Client: The target is the Cache domain of citrate (Re)-synthase from Syntrophus aciditrophicus.

Target sequence: VMQRFIEEYPSIQFAYVVDMNGKKTTRNITNIVDRAKYENYGVGTDQSDREWFIKPLQTGKLHVTDFYISKMTGALCFTVSEPITDDNDDMVGIFGVDIRVEDLV

Starting antibody Fv, numbered sequentially along each chain: VH: QVQLVQSGAEVKKPGASVKVSCKGSGYTFTDVKIHWVRQAPGQRLEWIGEIITAIGKTKYNQKFKGRVTLTVDISASTAYMELSSLRSEDTAVYYCARTRIPEPPTGEFDIWGQGTLVTVSS VL: DVVMTQSPLSLPVTPGEPASISCRSSQSIDDDDYGNTLNWYLQKPGQSPQLLIYGISNRESGVPDRFSGSGSGTDFTLKISRVEAEDVGVYYCMQSTQLPYTFGQGTKVEIK

In silico complex, binder last:
């Protein structure tokens, strides 16, 4: 699912998932040339103080951040995030994508 | 204007508990972390813990774990710190402070409360 | 815990002259995901601390440009290019890379 998003939308630098505690539990899916370096970046870390985690958790809705400088790449980007729900509409995590501003022309 | 206003000074006996409030205004209360820091006379500033206001998630300095509880009341835009089993060495000014949560998050405390003196004496 | 060590602990200054405060960490405070690692606060007499510098070198809004921060790794410096009477108080560094966040001992700056 995440890999299909990256292939379909080239401006997406990263796609990732965190659990309800903000722990990054999967590898990043990335279009970046040094894939081995970036696909494991931050796995197992606590991301619970990030705007892109907090806001969809609080609101139950998709959230878009302002522009910021990516720690992973040094590029100007923003993050779109949304809740992941199970079949009972119970929230089980947060899905996020980082979008490079330069790629939007 | 952005501000944090804390509850007033308290005098407590050893073994008691104290609960200090920290009311925020001038900003969206759910967009921050609230930290608690204390300063005993002649001592360093000492970080106690933090709470993410939107979700209530806490992290504590292990030195205080088991004696400190951080909570929030979002509807009142107020954070609370409760410190139990007080000792004379807990006599200090207790501050709340906030961290903004823009991306990427920063760890600086940009606004501090006025401080709350807690005196623990027999 | 990361121990932050400031020097000097007392810094008498003459108005108009520069001042420099060192802050050293017991281990490198490199950023993993967050960007800033070291912050400076001023606690003026009778007041709560106020933010001066965040992320090593960024001045907070309203802070005069005579204040500057620099450093990397374990070694950080706050400089005041020309000290004014309003600059008296205790200066603290704080690392915000690792929990628990930790402060230096403070440097008392006063007019001699």

Consultant: The structures and binding effects are computed, not measured, and may be mistaken.

Client: With H: and L: marking the antibody's heavy and light chains, and target residues unprefixed, how does L:Tyr34Arg change affinity?

Consultant: It is predicted to raise it slightly, making this candidate the running best. The starting design has no reliable placement on the target, so the tyrosine's contacts are unknown. The arginine, in CDR-L1, forms a salt bridge with Asp49. That may help anchor the loop, though the target's positive Arg50 lies close by.

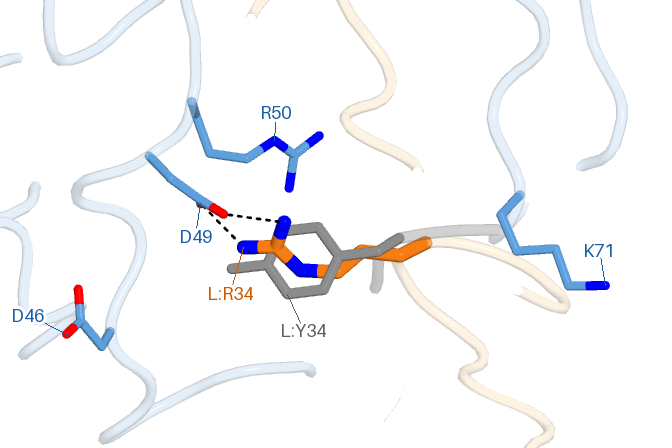
L:Tyr34Arg near Asp49 and Arg50, with the old side chain gray, the new one orange and target residues blue. These views use one predicted model apiece and draw its polar contacts as dashes; the text counts only contacts that most of the models share.

Client: Does the L:Asp32Ile variant show enhanced affinity over the running best?

Consultant: No, predicted affinity is comparable, so it is not kept. The aspartate rests against Tyr41 and hydrogen-bonds to it through the backbone. Isoleucine loses that bond but lies across Lys37, Tyr38 and Tyr41. The broader packing may be offset by CDR-H3 losing some contact with Glu51 and Thr65.

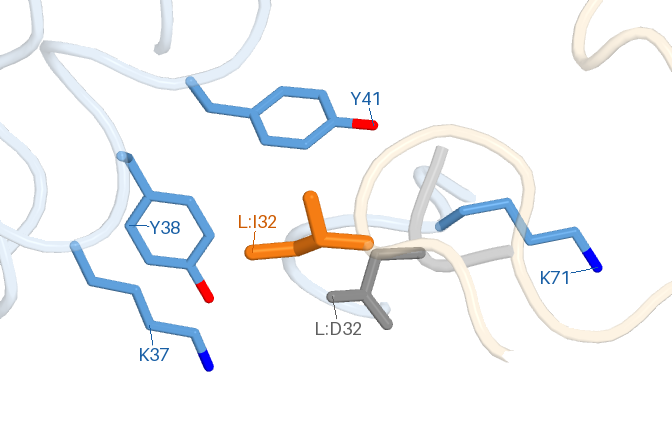
L:Asp32Ile beside the target's Lys37, Tyr38 and Tyr41.

Client: Does H:Lys33Phe enhance binding to the target?

Consultant: No, modelled binding is essentially unaltered, and lysine stays. This CDR-H1 position trades a salt bridge to Asp49 for a ring lying against Asp49 and Ile54. CDR-H2 gains contact with Gln58 but loses the H:Lys57 bridge to Asp46, so packing and charge effects may cancel.

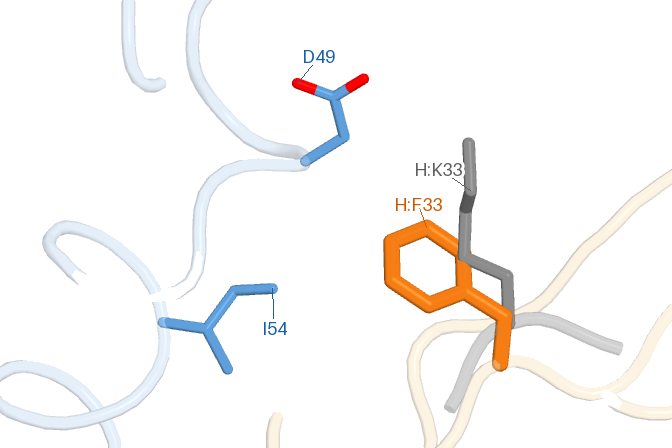
H:Lys33Phe with the target's Asp49 and Ile54.

Client: Is the L:Asp31Gln variant worse at binding than the running best?

Consultant: No, it is computed to be equivalent, and it is set aside. The CDR-L1 aspartate has no lasting contact with the target, and glutamine only grazes Lys71. Removing this charge alone seems to achieve little.

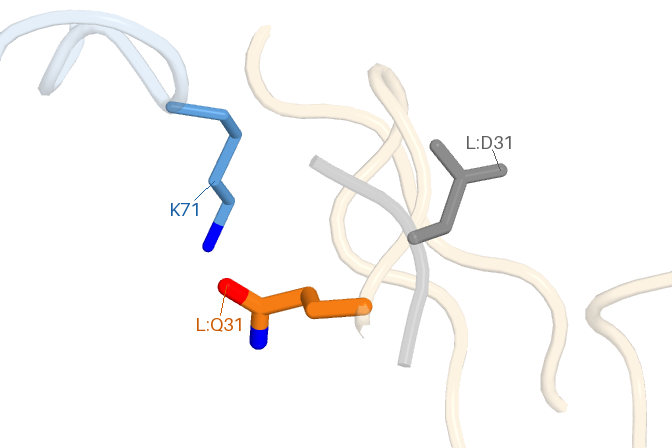
L:Asp31Gln near the target's Lys71.

Client: I'm deciding whether to order a candidate combining H:Pro102Lys, L:Asp31Ala and L:Asp32Leu. Does it bind better or worse than the running best?

Consultant: Far better, by prediction, and all three mutations carry forward. L:Ala31 gains a hydrogen bond from its backbone to Lys71. L:Leu32 keeps the aspartate's backbone bond and packing with Tyr41 and also reaches Met72, a suitably nonpolar partner. In CDR-H3, H:Lys102 only brushes Glu51, as proline does. A better-seated CDR-L1 is a plausible explanation, but replacing proline could also change the shape of CDR-H3, and no single mutation can take the credit.

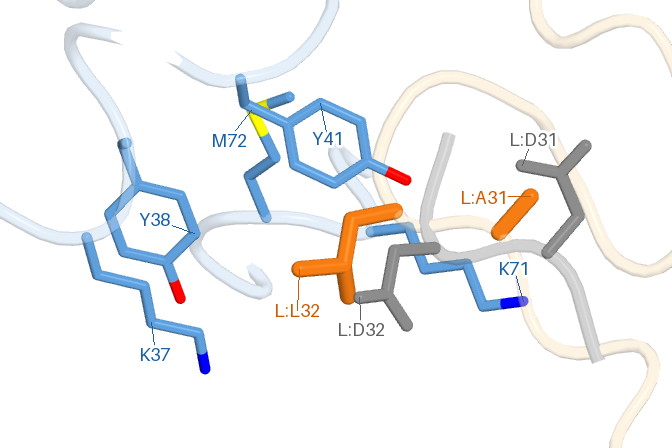
L:Asp31Ala and L:Asp32Leu near the target's Tyr41, Lys71 and Met72.

Client: How does H:Lys57Arg change affinity for the target?

Consultant: It is expected to leave it about unchanged, so lysine remains. Both CDR-H2 residues hydrogen-bond to Ser48 and the backbone of Asn21. Arginine adds packing against Asn21 but, despite its positive charge, loses the salt bridge to Asp46, apparently an even exchange.

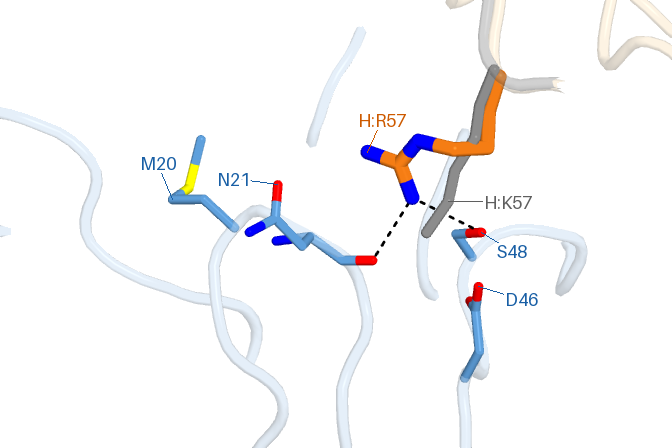
H:Lys57Arg among the target's Asn21, Asp46 and Ser48.

Client: Does a candidate with H:Lys33His, H:Glu103His and L:Ala31Gln show enhanced affinity?

Consultant: No, its computed affinity is comparable, and the running best stands. H:His33 still touches Asp49, without the salt bridge. In CDR-H3, H:His103 gives up glutamate's bridge to Arg50 but keeps its own backbone bond to Glu51 and its seat against Glu51, Trp52, Thr65 and Tyr68. L:Gln31 retains the backbone bond to Lys71. Those bridges may be dispensable while the packing survives.

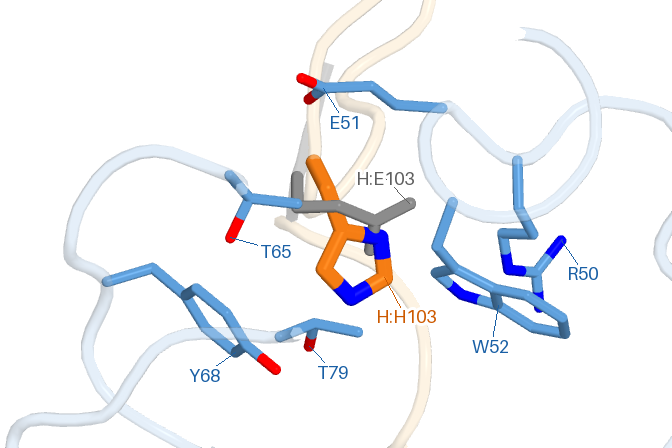
H:Glu103His with the target's Arg50, Glu51, Trp52, Thr65 and Tyr68.

Client: Does H:Ile101Val enhance binding?

Consultant: No, predicted binding is much the same, so isoleucine is retained. This CDR-H3 residue leans on Glu51. Valine keeps that contact and also meets Ile54, which suggests that isoleucine's extra carbon is not needed.

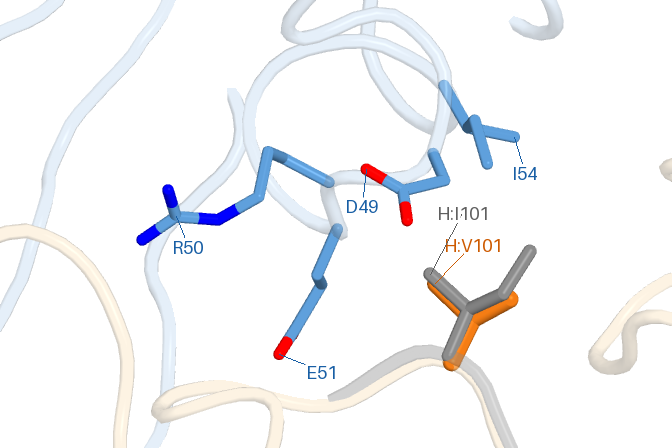
H:Ile101Val beside the target's Glu51 and Ile54.

Client: Is H:Ile101Leu worse at binding than the running best?

Consultant: No, it is modelled as equivalent, and isoleucine again stays. Leucine shifts the contact from Glu51 to Ile54, and H:Glu103 also stops packing against Glu51. The position seems to accept these branched nonpolar side chains about equally.

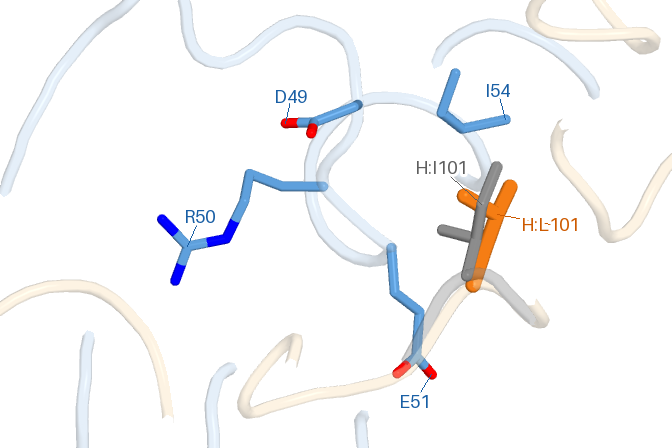
H:Ile101Leu beside the target's Glu51 and Ile54.

Client: If I order L:Ala31Ser, should I expect better or worse binding?

Consultant: Neither; the prediction is about the same, and the mutation is not adopted. Serine loses alanine's backbone bond to Lys71 and merely skims that residue. Next door, the backbone of L:Leu32 switches its hydrogen bond from Tyr41 to Met72, so the loop appears able to compensate.

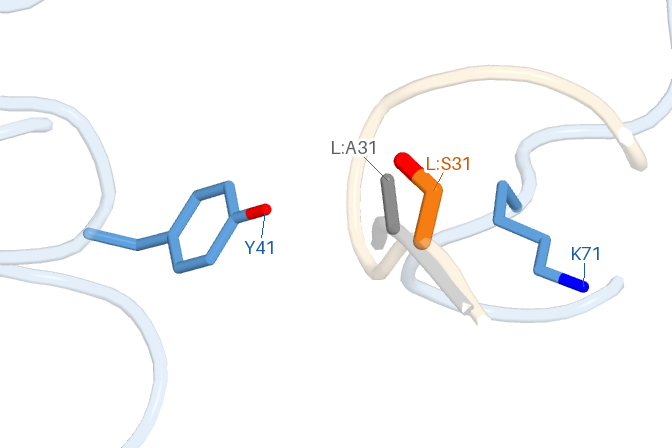
L:Ala31Ser near the target's Tyr41 and Lys71.

Client: How does the reversion L:Ala31Asp change affinity?

Consultant: Predicted affinity hardly moves, so alanine remains. Aspartate replaces the backbone bond to Lys71 with a hydrogen bond to Tyr41, while L:Asp33 regains a salt bridge to Arg50. Since this undoes one part of the earlier triple mutation, alanine is probably not essential to that gain.

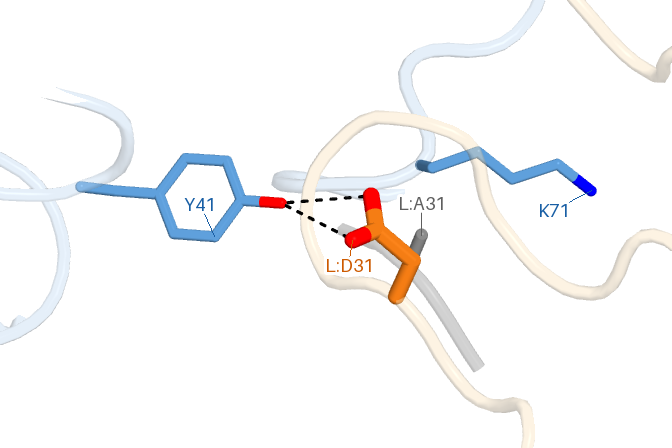
L:Ala31Asp near the target's Tyr41 and Lys71.

Client: Do L:Asp30Tyr, L:Leu32Gly and L:Arg34Tyr together give enhanced affinity over the running best?

Consultant: No, predicted affinity is diminished, and the candidate is dropped. L:Asp30 has only a glancing contact with Lys71, and tyrosine there finds no steady partner. L:Gly32 hydrogen-bonds through its backbone to Tyr41 and Lys71 but lacks leucine's packing against Tyr41 and Met72. L:Tyr34 abandons the Asp49 salt bridge for Tyr68, Ser70, Lys71 and Met72. Losing the bridge, the leucine packing or both could explain the decline.

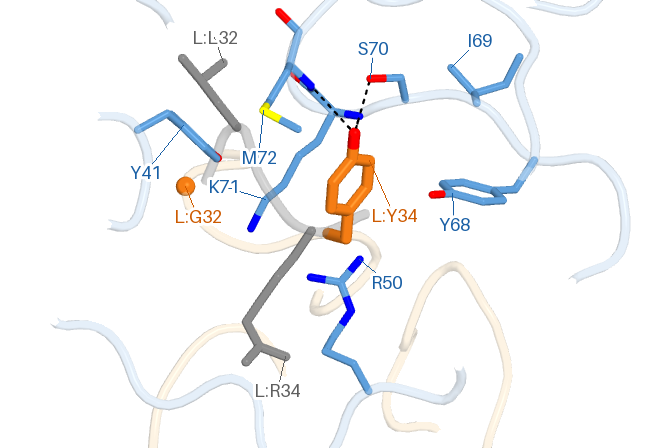
L:Leu32Gly and L:Arg34Tyr with the target's Tyr41, Tyr68, Ser70, Lys71 and Met72.

Client: Does combining H:Lys57His, L:Asp33Tyr and L:Arg34Tyr enhance binding?

Consultant: No, it reduces modelled binding, so none is kept. H:His57 loses lysine's links to Asn21, Asp46 and Ser48. L:Tyr33 exchanges hydrogen bonds with Gln47 and Arg50 for ones with Lys24 and Tyr41, and packs widely. L:Tyr34 bonds to Lys71 through its backbone, but the arginine's bridge to Asp49 disappears, as does that of H:Lys33. The added aromatic contact seems unable to repay the lost pairing with the target's aspartates, though the mutations cannot be judged separately.

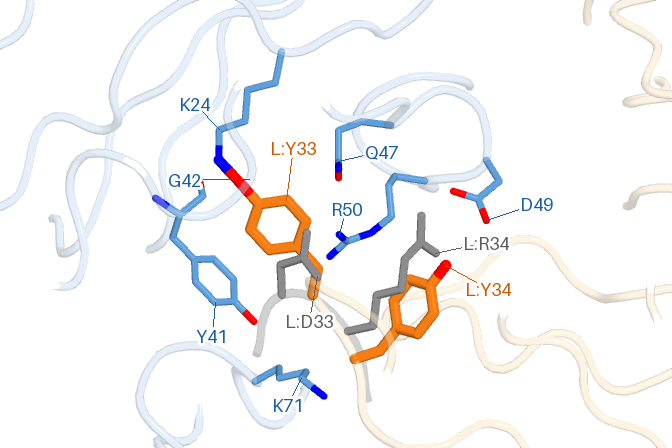
L:Asp33Tyr and L:Arg34Tyr with the target's Lys24, Tyr41, Asp49, Arg50 and Lys71.

Client: Is a candidate with H:Asp31Glu, H:Lys59His and H:Glu103Val worse at binding than the running best?

Consultant: Yes, it is predicted to be far worse and is discarded. In CDR-H1, H:Glu31 loses aspartate's salt bridge to Lys55 despite having the same charge. In CDR-H2, H:His59 makes a hydrogen bond to Asp46 where lysine makes a salt bridge. H:Val103 touches only Tyr68, giving up Arg50, Glu51, Trp52 and Thr65. Valine may be too short for that site, but any of the three mutations could contribute.

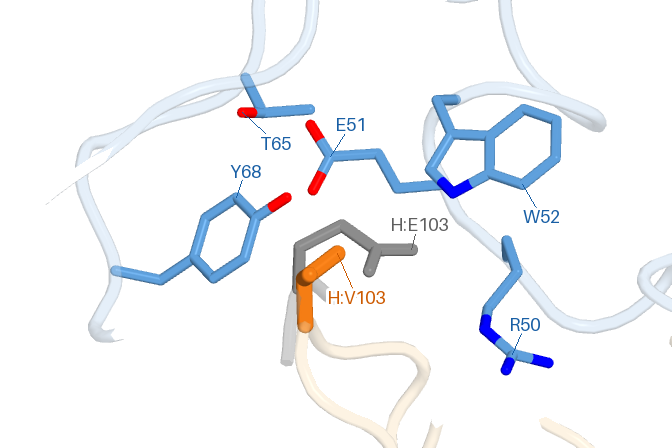
H:Glu103Val with the target's Arg50, Glu51, Trp52, Thr65 and Tyr68.

Client: I'm considering ordering H:Lys33Phe on the present background. Does it bind better or worse?

Consultant: Better; predicted binding improves, and this becomes the running best. Phenylalanine stays against Asp49 without lysine's salt bridge. H:Glu50 no longer sits near Asp49, which may ease repulsion, while H:Ile55 gains Leu57 and Gln58 and the backbone of H:Thr30 bonds to Lys55. The same mutation is neutral before the accepted triple mutation, so its value seems to depend on context, in a way the contacts do not fully explain.

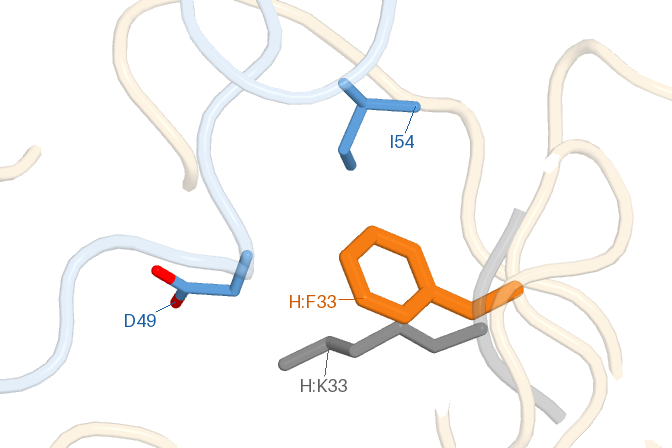
H:Lys33Phe beside the target's Asp49 and Ile54.

Client: How does H:Glu103Gln change affinity?

Consultant: It is expected to leave it roughly unchanged, so glutamate stays. Glutamine loses the Arg50 salt bridge but still fits against Glu51, Thr65 and Tyr68, keeps its own backbone bond to Glu51 and hydrogen-bonds to Trp52. Alongside the histidine and valine candidates, this suggests that reach and polarity matter more here than charge.

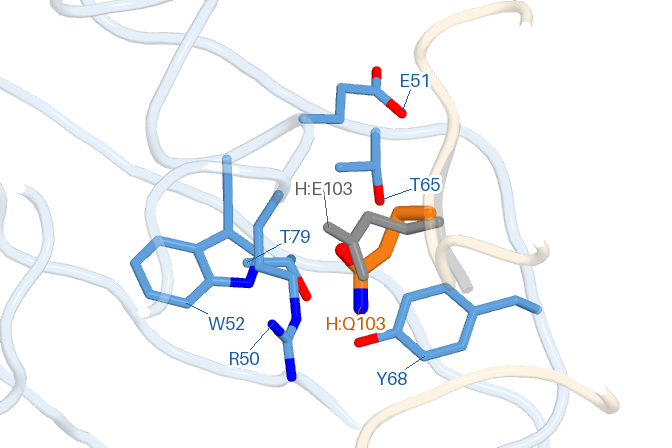
H:Glu103Gln with the target's Arg50, Glu51, Trp52, Thr65 and Tyr68.

Client: Which design is best overall?

Consultant: The one carrying H:Lys33Phe, H:Pro102Lys, L:Asp31Ala, L:Asp32Leu and L:Tyr34Arg. It is predicted to bind far better than the start, with moderate confidence in the modelled interface.

Its sequence: VH: QVQLVQSGAEVKKPGASVKVSCKGSGYTFTDVFIHWVRQAPGQRLEWIGEIITAIGKTKYNQKFKGRVTLTVDISASTAYMELSSLRSEDTAVYYCARTRIKEPPTGEFDIWGQGTLVTVSS VL: DVVMTQSPLSLPVTPGEPASISCRSSQSIDALDRGNTLNWYLQKPGQSPQLLIYGISNRESGVPDRFSGSGSGTDFTLKISRVEAEDVGVYYCMQSTQLPYTFGQGTKVEIK

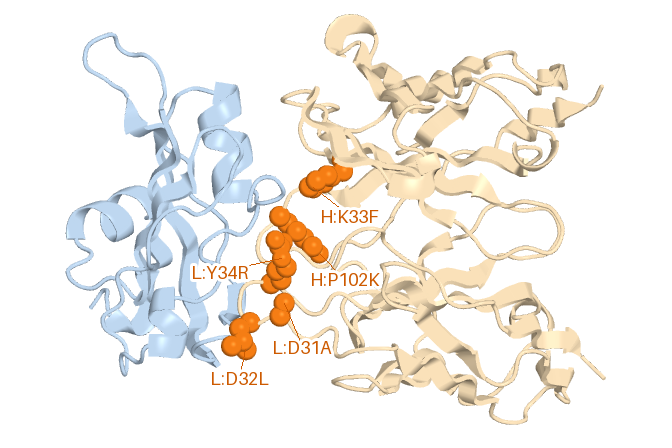
The whole final complex, with the target pale blue, the binder pale orange and side chains that differ from the start as orange spheres.

Client: What does this target want from a binder?

Consultant: The predictions favor positive side chains at its aspartates, with L:Arg34 facing Asp49 and H:Lys59 facing Asp46, and lysine or arginine at H:57 reaching Asn21 and Ser48. Acidic H:Asp31 and L:Asp33 pair with Lys55 and Arg50, though neither is changed in isolation. Not every salt bridge is needed, since phenylalanine outranks lysine at H:33 in the final background.

They also favor nonpolar contact, with L:Leu32 against Tyr41 and Met72, and H:Ile55 along Ile54, Leu57 and Gln58. The leucine is best kept together with H:Lys102, because their effects are never separated. H:103 suits a sizeable polar residue spanning Glu51, Trp52, Thr65 and Tyr68, whereas L:31 is permissive and H:101 accepts isoleucine, valine or leucine.

What the predictions disfavor comes only from combined mutations: returning L:34 to tyrosine while cutting L:32 to glycine or weakening the hold on Asp46, and shortening H:103 to valine while breaking salt bridges to Lys55 and Asp46.